The binder, a 91-residue minibinder, covers a largely helical, largely nonpolar surface on an Rrf2 family transcriptional regulator from Gemmatimonadota. This surface takes in the target's N-terminus, its first helix and the helices near its C-terminus, with charged side chains around the margins.

Target sequence: MILSSTAEYALRAILYLAERGANGPVPAAEVSAALKIPPNYLGKILHELARSKILTSSRGKRGGFVLAVKPDRLPLLKVVSLFDDFSQERRCLLGRNRCNDHNPCLVHDRWRDVSEQVTTFFRETTVGDLLKQTPG

Starting design: HHYSADALTKKGFLKTFKKEFASLSSKKLFGFFSYLVENADKVKDKELAKIVKKHKGKVEEAKRTGDKIEKFFANLDSMSDLLKFAVLHPQ

Co-folded model of the target and the binder:
Amino acid sequence: MILSSTAEYALRAILYLAERGANGPVPAAEVSAALKIPPNYLGKILHELARSKILTSSRGKRGGFVLAVKPDRLPLLKVVSLFDDFSQERRCLLGRNRCNDHNPCLVHDRWRDVSEQVTTFFRETTVGDLLKQTPG
Amino acid sequence: HHYSADALTKKGFLKTFKKEFASLSSKKLFGFFSYLVENADKVKDKELAKIVKKHKGKVEEAKRTGDKIEKFFANLDSMSDLLKFAVLHPQ
């Protein structure tokens, strides 16, 4: 799995907010319902994104969340790295618990190289890039 | 951008996938995935065909409904399995 469940939910929330943000702040309840994410779990994700200045939040009748960064200037890595550790070697492809540079499996070096390319993909791809590549 | 039938062989797939993944363009990479899904019955490698067929239904449903978020994550799940295949088959 490339992303944890939490990192995936965070990206889903960002993409939803990026598409809907032209209409003003989006309530957490709307995001939760649209993405079918438990409200408490989504709330923790949105709070972390706001703490990191990726979102801004507002209170009141018309309150909710909106991107604080333009989609074209928001790398995917900035979002997913809050919830996944991209600074460490990825888990062993073959599922070995003790596979690392000191105890490598047969494909360890190739998987490490692919993992670096995956990290580069998330670094070089923006939320805006994804929105441009979808119909609509 | 279009792909030849050679990309449906194991060797042609590995060459094309490595090229598109190295481009760092999700448009090109996901375009290649769409080609594989559209030609799932013509994929020559048995293991690769299983991977493509595993993801075909979810990708096509996301396309049919126009769900951009589901389309992206279906393609990302496909990439996970295709990366594993490519790492285990370095040719």

All structures and binding effects described here are computational predictions, and none is an experimental observation.

In the starting design, the binder's fourth helix supplies most of the interface, running from target L15 and L130 past I2 and L3 to L93 and W111. Binder F21, L24 and S26 form a second patch along target Q117 to E124. Each variant is made from, and compared with, the working design, meaning the best design up to that point. Edits always refer to binder positions.

## Variant 1: I69M

With I69M, the modelled interface deteriorates sharply. Binder I69, in the fourth helix, rests against target L15, whereas the variant cannot be placed reliably on the target. Methionine is also nonpolar, so the compact, branched shape of isoleucine may be what matters. The starting design remains the working design.

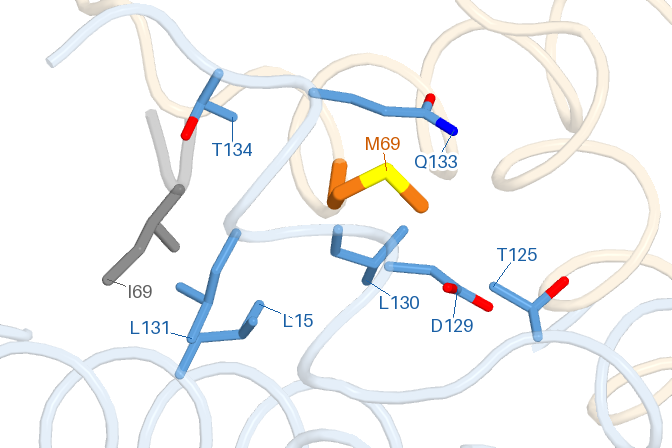
I69M laid onto the earlier design's pose near target L15, L130 and L131, with the old side chain in gray, the new one in orange and target residues in blue. Throughout, dashed lines are the polar contacts of just the one model drawn; the discussion ignores those that don't recur across predictions.

## Variant 2: F73L

F73L comes out behind in the prediction and is not kept. The original ring, one helical turn beyond I69, lies against target E8, L11 and R12. The leucine variant has no dependable binding geometry, so its contacts are unknown. A smaller, nonaromatic side chain plausibly covers too little of this stretch of helix.

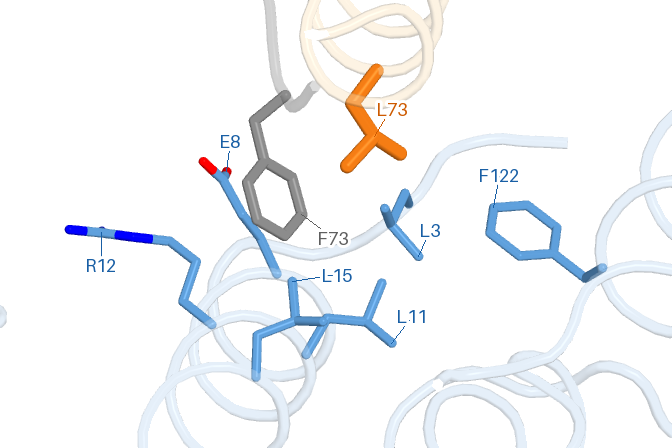
Close-up of F73L with target E8, L11, R12 and L15.

## Variant 3: F72Y

F72Y is computed to be strongly unfavorable, and phenylalanine stays. Binder F72 contacts target L130 from the fourth helix, but with tyrosine the position of the binder becomes uncertain. The only chemical difference is a hydroxyl group, which may be costly to bury among leucines without a hydrogen-bond partner.

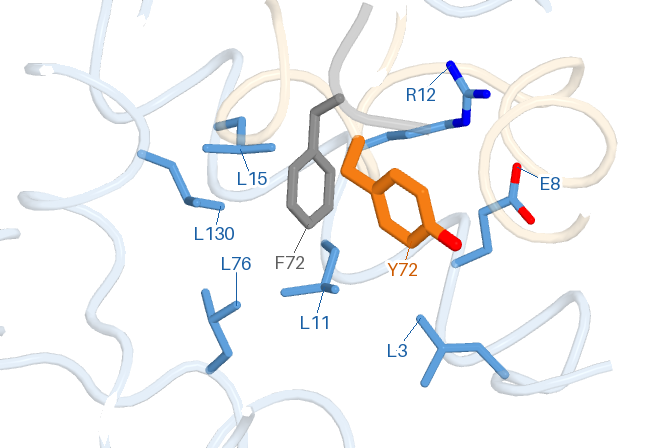
F72Y laid onto the earlier design's pose, with target L11, L76 and L130 among the residues drawn.

## Variant 4: K71Y

The modelled interface improves with K71Y. Lysine at this fourth-helix position has no persistent contact with the target, while tyrosine lies against P135 in the target's C-terminal tail. Binder K63 also gains contact with P135 and G136, and binder K68 reaches P135 while losing its salt bridge to target E19.

Aromatic rings pair well with proline, and engaging the tail appears to outweigh the lost charge pair. This variant becomes the working design.

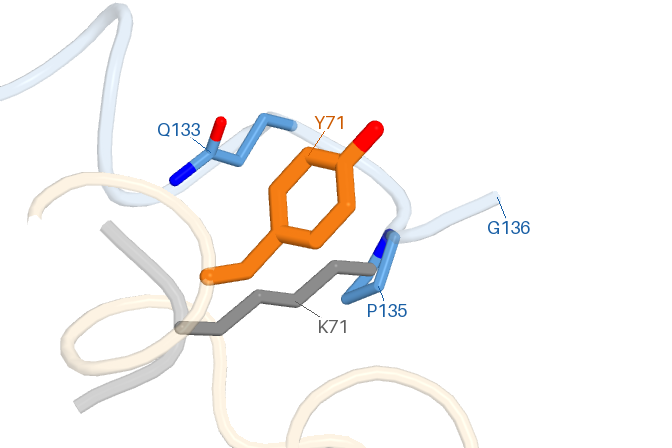
Close-up of K71Y with target Q133, P135 and G136.

## Variant 5: S78L

S78L comes out far ahead in the prediction. Neither serine nor leucine at this fourth-helix position holds a contact with the target, and the differences appear elsewhere. Binder F21 exchanges target V114 for F121, binder F72 leaves F121, and binder L24 recovers its starting contacts with T120 and E124.

The effect is probably indirect. Leucine favors a helical backbone more than serine does, which could steady the main binding helix and the patch beside it. The working design now carries K71Y+S78L.

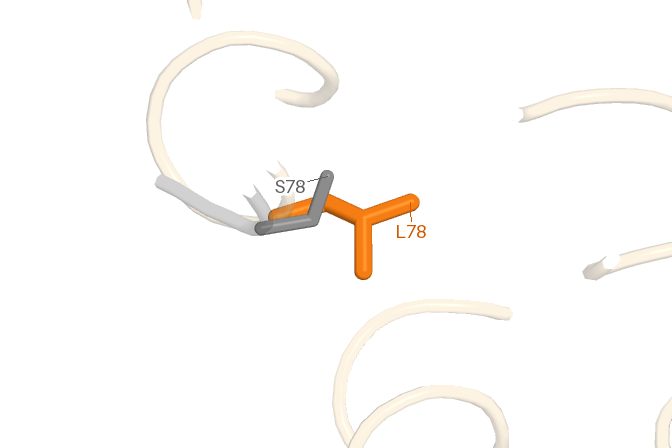
Close-up of S78L, with no target residue near enough to be drawn.

## Variant 6: L76Y

L76Y is computed to be unfavorable and is dropped. Binder L76, midway along the fourth helix, sits against target I2, L3 and F122. Tyrosine keeps L3 and F122 and forms a hydrogen bond to the backbone of target M1, but both it and binder S80 lose I2. The longer, polar-tipped ring seems to disturb the fit around the target's N-terminus by more than the hydrogen bond repays.

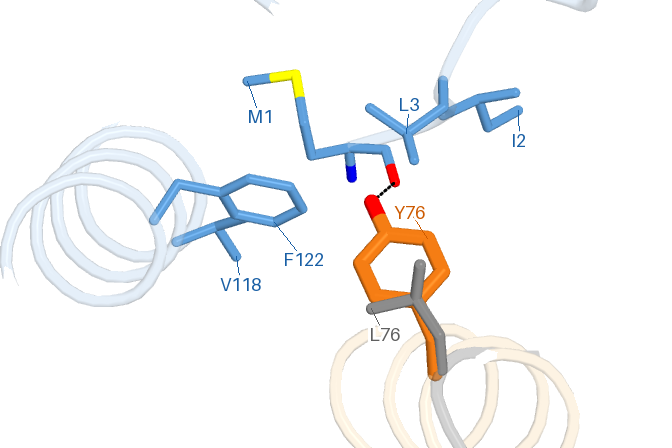
Close-up of L76Y with target M1, I2, L3 and F122.

## Variant 7: P90E

P90E leaves the modelled interface about as favorable as before. In the binder's C-terminal loop, P90 lies against target R110, and glutamate preserves that contact while adding a salt bridge. A charge pair at a flexible edge competes with water, which may explain why it brings no clear benefit. The working design keeps proline.

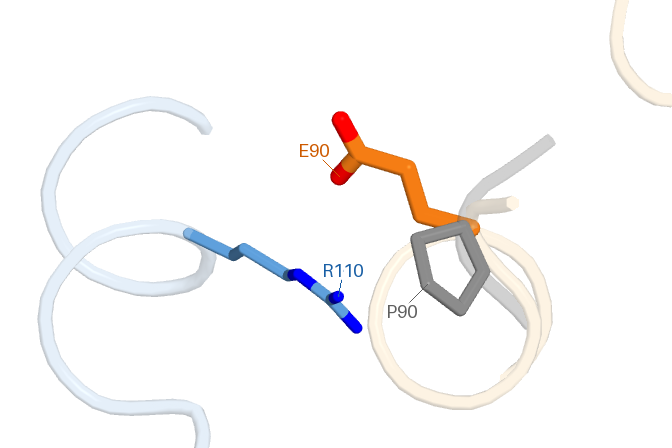
Close-up of P90E with target R110.

## Variant 8: F73Y

With F73Y, the modelled interface deteriorates. Tyrosine still covers target E8 and R12 and forms a hydrogen bond to the E8 backbone, while binder I69 gains R12. However, the contact with target L11 is lost. Together with the leucine result, this suggests that the site prefers a full-sized ring with no polar tip. F73 is retained.

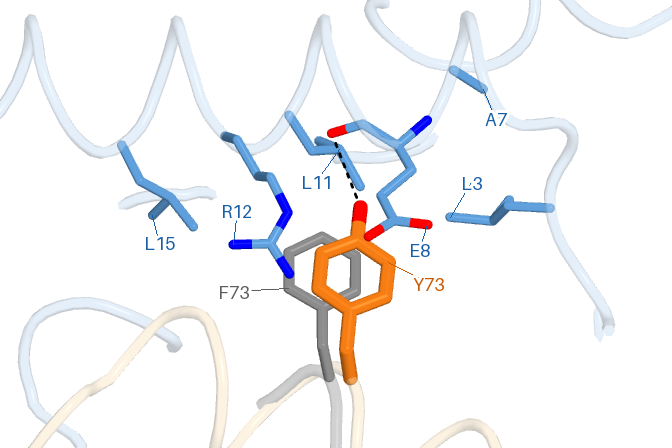
Close-up of F73Y with target E8, L11 and R12.

## Variant 9: D77Y

D77Y comes out level in the prediction. The aspartate in the fourth helix has no lasting target contact, whereas tyrosine leans on target E8 and hydrogen-bonds to it. Binder I69 also gains target Y16, and binder K84 loses W111. These changes may offset one another, or the new polar contact may simply be worth little. The edit is not carried forward.

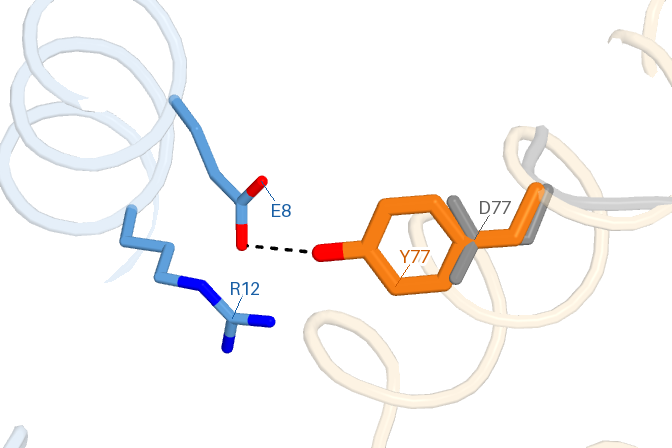
Close-up of D77Y with target E8 and R12.

## Variant 10: L24A

L24A is computed to be roughly neutral. Binder L24, in the loop after the first helix, touches target T120 and E124, and alanine keeps only E124. Binder L29, F30 and F72 all gain contact with target F121, while K84 loses W111. Repacking around F121 may compensate for the shorter side chain, so leucine looks dispensable here. With no gain, the working design is unchanged.

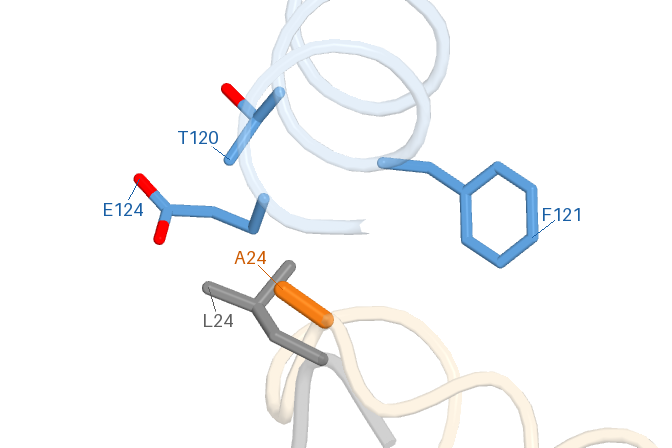
Close-up of L24A with target T120, F121 and E124.

## Variant 11: L88V

The prediction shows little difference for L88V. Near the end of the fourth helix, binder L88 rests on target L93, which the shorter valine only grazes. This peripheral contact appears to contribute little, perhaps because binder K84 and V87 also cover L93. Leucine stays in place.

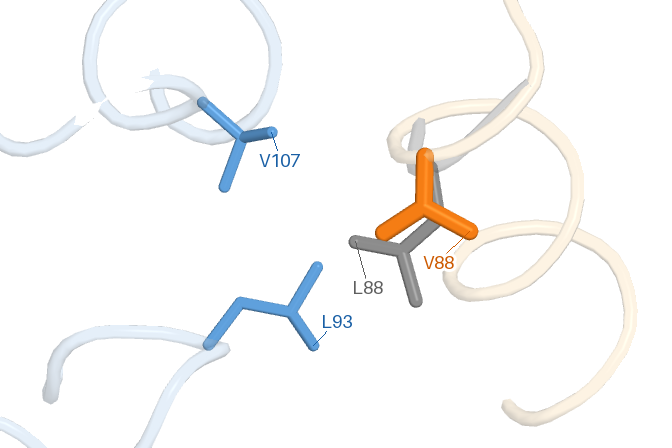
Close-up of L88V with target L93 and V107.

## Variant 12: L83Y

L83Y falls far behind in the prediction and is discarded. Binder L83 meets target V114 from the fourth helix. Tyrosine reaches both V114 and V118, while binder K84 loses W111, a loss that also occurs in neutral variants. The contacts alone therefore do not explain the size of the effect. A bulky ring with a hydroxyl may fit poorly against these nonpolar valines, even though it touches more of the target.

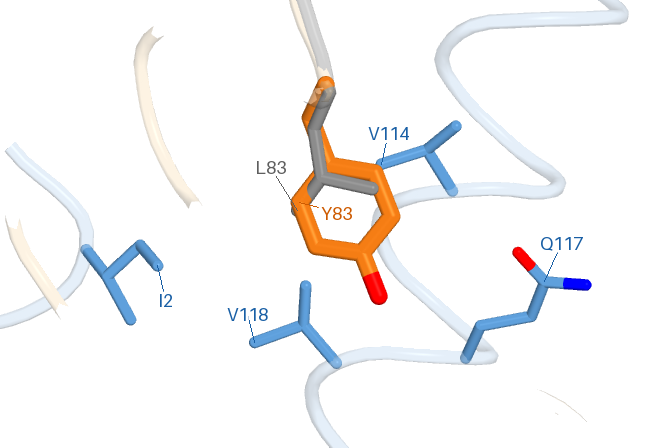
Close-up of L83Y with target V114, Q117 and V118.

## Variant 13: M79A

M79A is computed to be unfavorable. In the working design, this fourth-helix methionine only brushes target I2 and F121, and alanine retains just a faint contact with I2. The larger changes are nearby: binder F21 loses F121, L24 loses E124 and F30 loses Q133, while L24 and F72 move onto F121. Methionine probably fills space that keeps these neighbors in position, and it is retained.

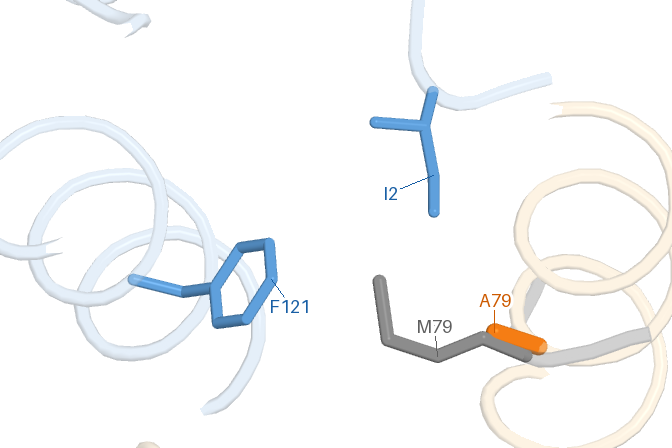
Close-up of M79A with target I2 and F121.

## Variant 14: F30L

The modelled interface deteriorates markedly with F30L. Binder F30, in the second helix, lies against target Q133, which leucine scarcely reaches. Binder F21 loses target F121, L24 loses E124 and K68 loses L131, although F73 gains L15. Such scattered changes suggest that the ring supports the arrangement of the binder's helices in addition to touching the target. The edit is not adopted.

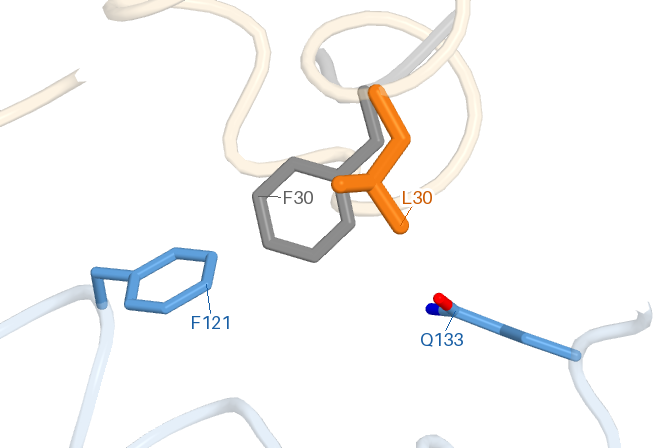
Close-up of F30L with target F121 and Q133.

## Variant 15: L78Q

L78Q makes no appreciable difference in the prediction. Like leucine, glutamine has no sustained contact with the target. Because a polar residue serves about equally well, hydrophobicity is unlikely to account for the earlier gain over serine. Both residues suit a helix better than serine does, which fits an explanation based on helix stability. The working design keeps L78.

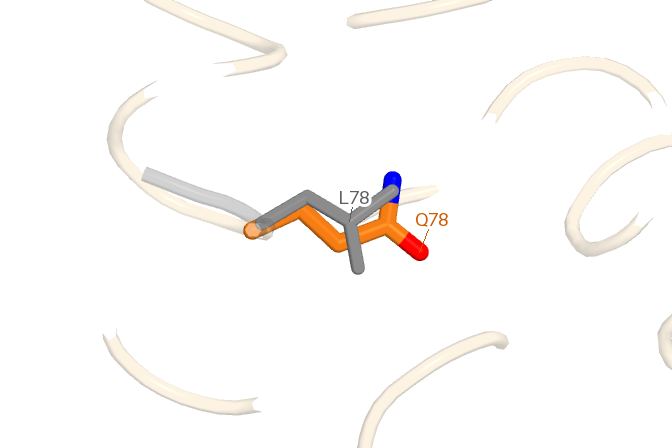
Close-up of L78Q, with no target residue within drawing range.

## Variant 16: F30Y

F30Y is computed to be highly unfavorable and is set aside. Tyrosine maintains the contact with target Q133, yet binder F21 again loses F121 and L24 again loses E124, while K84 loses W111. An aromatic ring touching Q133 is thus not sufficient. The added hydroxyl may not fit the local packing, displacing the patch around binder F21.

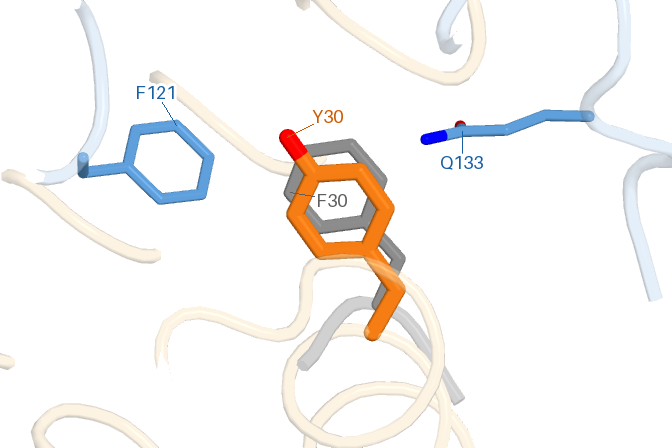
Close-up of F30Y with target F121 and Q133.

## Variant 17: F72W

With F72W, the modelled interface holds about steady. Binder F72 now contacts target L11, L76 and L130. Tryptophan keeps the latter two and trades L11 for F121 and T125. Elsewhere, binder L29 gains F121, Y71 gains Q133 and M79 settles against I2, while K68 loses L131.

Tolerance of a larger ring suggests that the earlier tyrosine result reflects its hydroxyl more than its size, although that edit was made in the starting design. Phenylalanine remains.

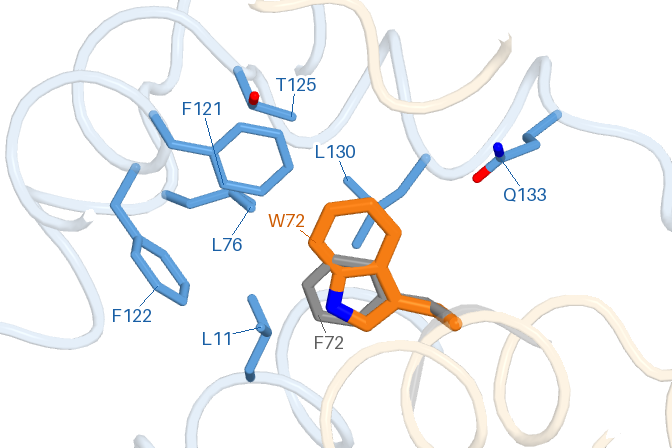
Close-up of F72W with target L11, L76, F121, T125 and L130.

## Variant 18: F30Q

F30Q comes out behind in the prediction, though by less than leucine or tyrosine at this position. Glutamine makes only marginal contact with target Q133. Binder F21 shifts from F121 to V114, L24 loses E124, and F72 moves from L11 to F121.

Every replacement of F30 separates F21 from F121 and L24 from E124, which points to a structural role for phenylalanine, and it stays. The contacts do not reveal why glutamine costs the least.

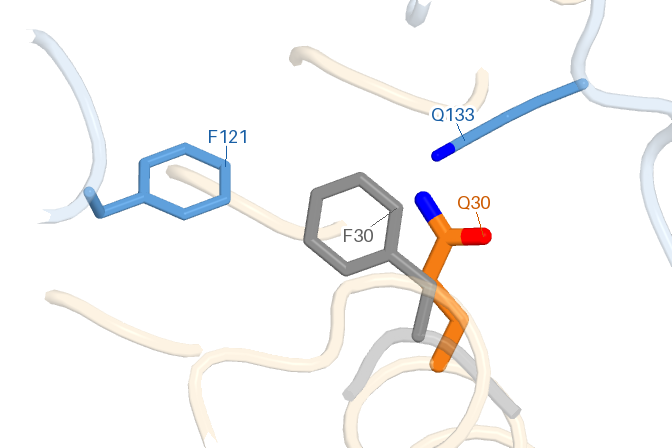
Close-up of F30Q with target F121 and Q133.

## Variant 19: Y71L

Y71L is computed to be unfavorable, so tyrosine is kept. Leucine still touches target P135, and binder K68 gains a backbone hydrogen bond with Q133. However, binder S26 loses its hydrogen bond to Q133, and F30 loses contact with the same residue. The broad tyrosine ring may hold the target's tail in a position that lets the second helix engage it too.

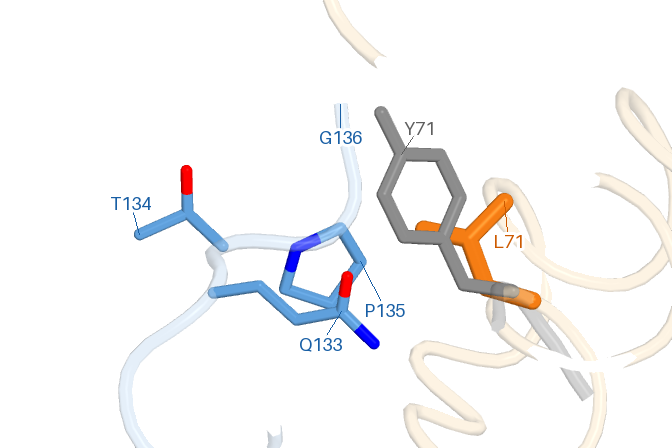
Close-up of Y71L with target Q133, T134, P135 and G136.

## What the target favors

The best design carries K71Y+S78L. It comes out far ahead of the starting design in the prediction, and its interface is modelled with confidence.

Final design: HHYSADALTKKGFLKTFKKEFASLSSKKLFGFFSYLVENADKVKDKELAKIVKKHKGKVEEAKRTGDKIEYFFANLDLMSDLLKFAVLHPQ

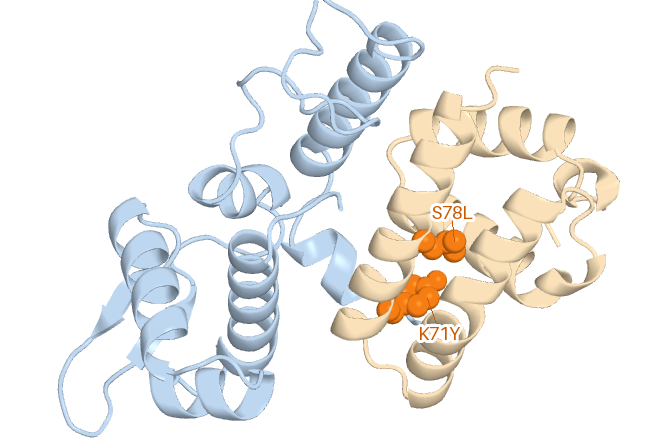
The final complex, with the target in pale blue, the binder in pale orange and the side chains that differ from the start as orange spheres.

The predictions favor a helix with closely fitting nonpolar side chains. On the binder, these are isoleucine at 69 against target L15, phenylalanine at 73 against E8, L11 and R12, and phenylalanine or tryptophan at 72 against L130. Leucine suits position 76, beside target I2, L3 and F122, and position 83, against V114. Binder V87 lies among target L93, V107, R110, W111 and V114, and binder E70 pairs with R12, but neither is varied, so their preferences are unknown.

At the target's tail, the predictions favor tyrosine at binder position 71 against P135 and phenylalanine at 30 beside Q133. F30 and M79 appear to support the patch where binder F21 meets target Q117, V118 and F121. Position 78 does best with a helix-favoring residue, either leucine or glutamine, despite making no steady contact.

Binder positions 24, 77, 88 and 90 tolerate the edits tried, and an added hydrogen bond or salt bridge at the margins brings no clear predicted gain. The predictions argue against shrinking the side chains at 30, 71, 73 and 79, against methionine at 69, and against tyrosine at 30, 72, 73, 76 or 83, even where it makes a new contact.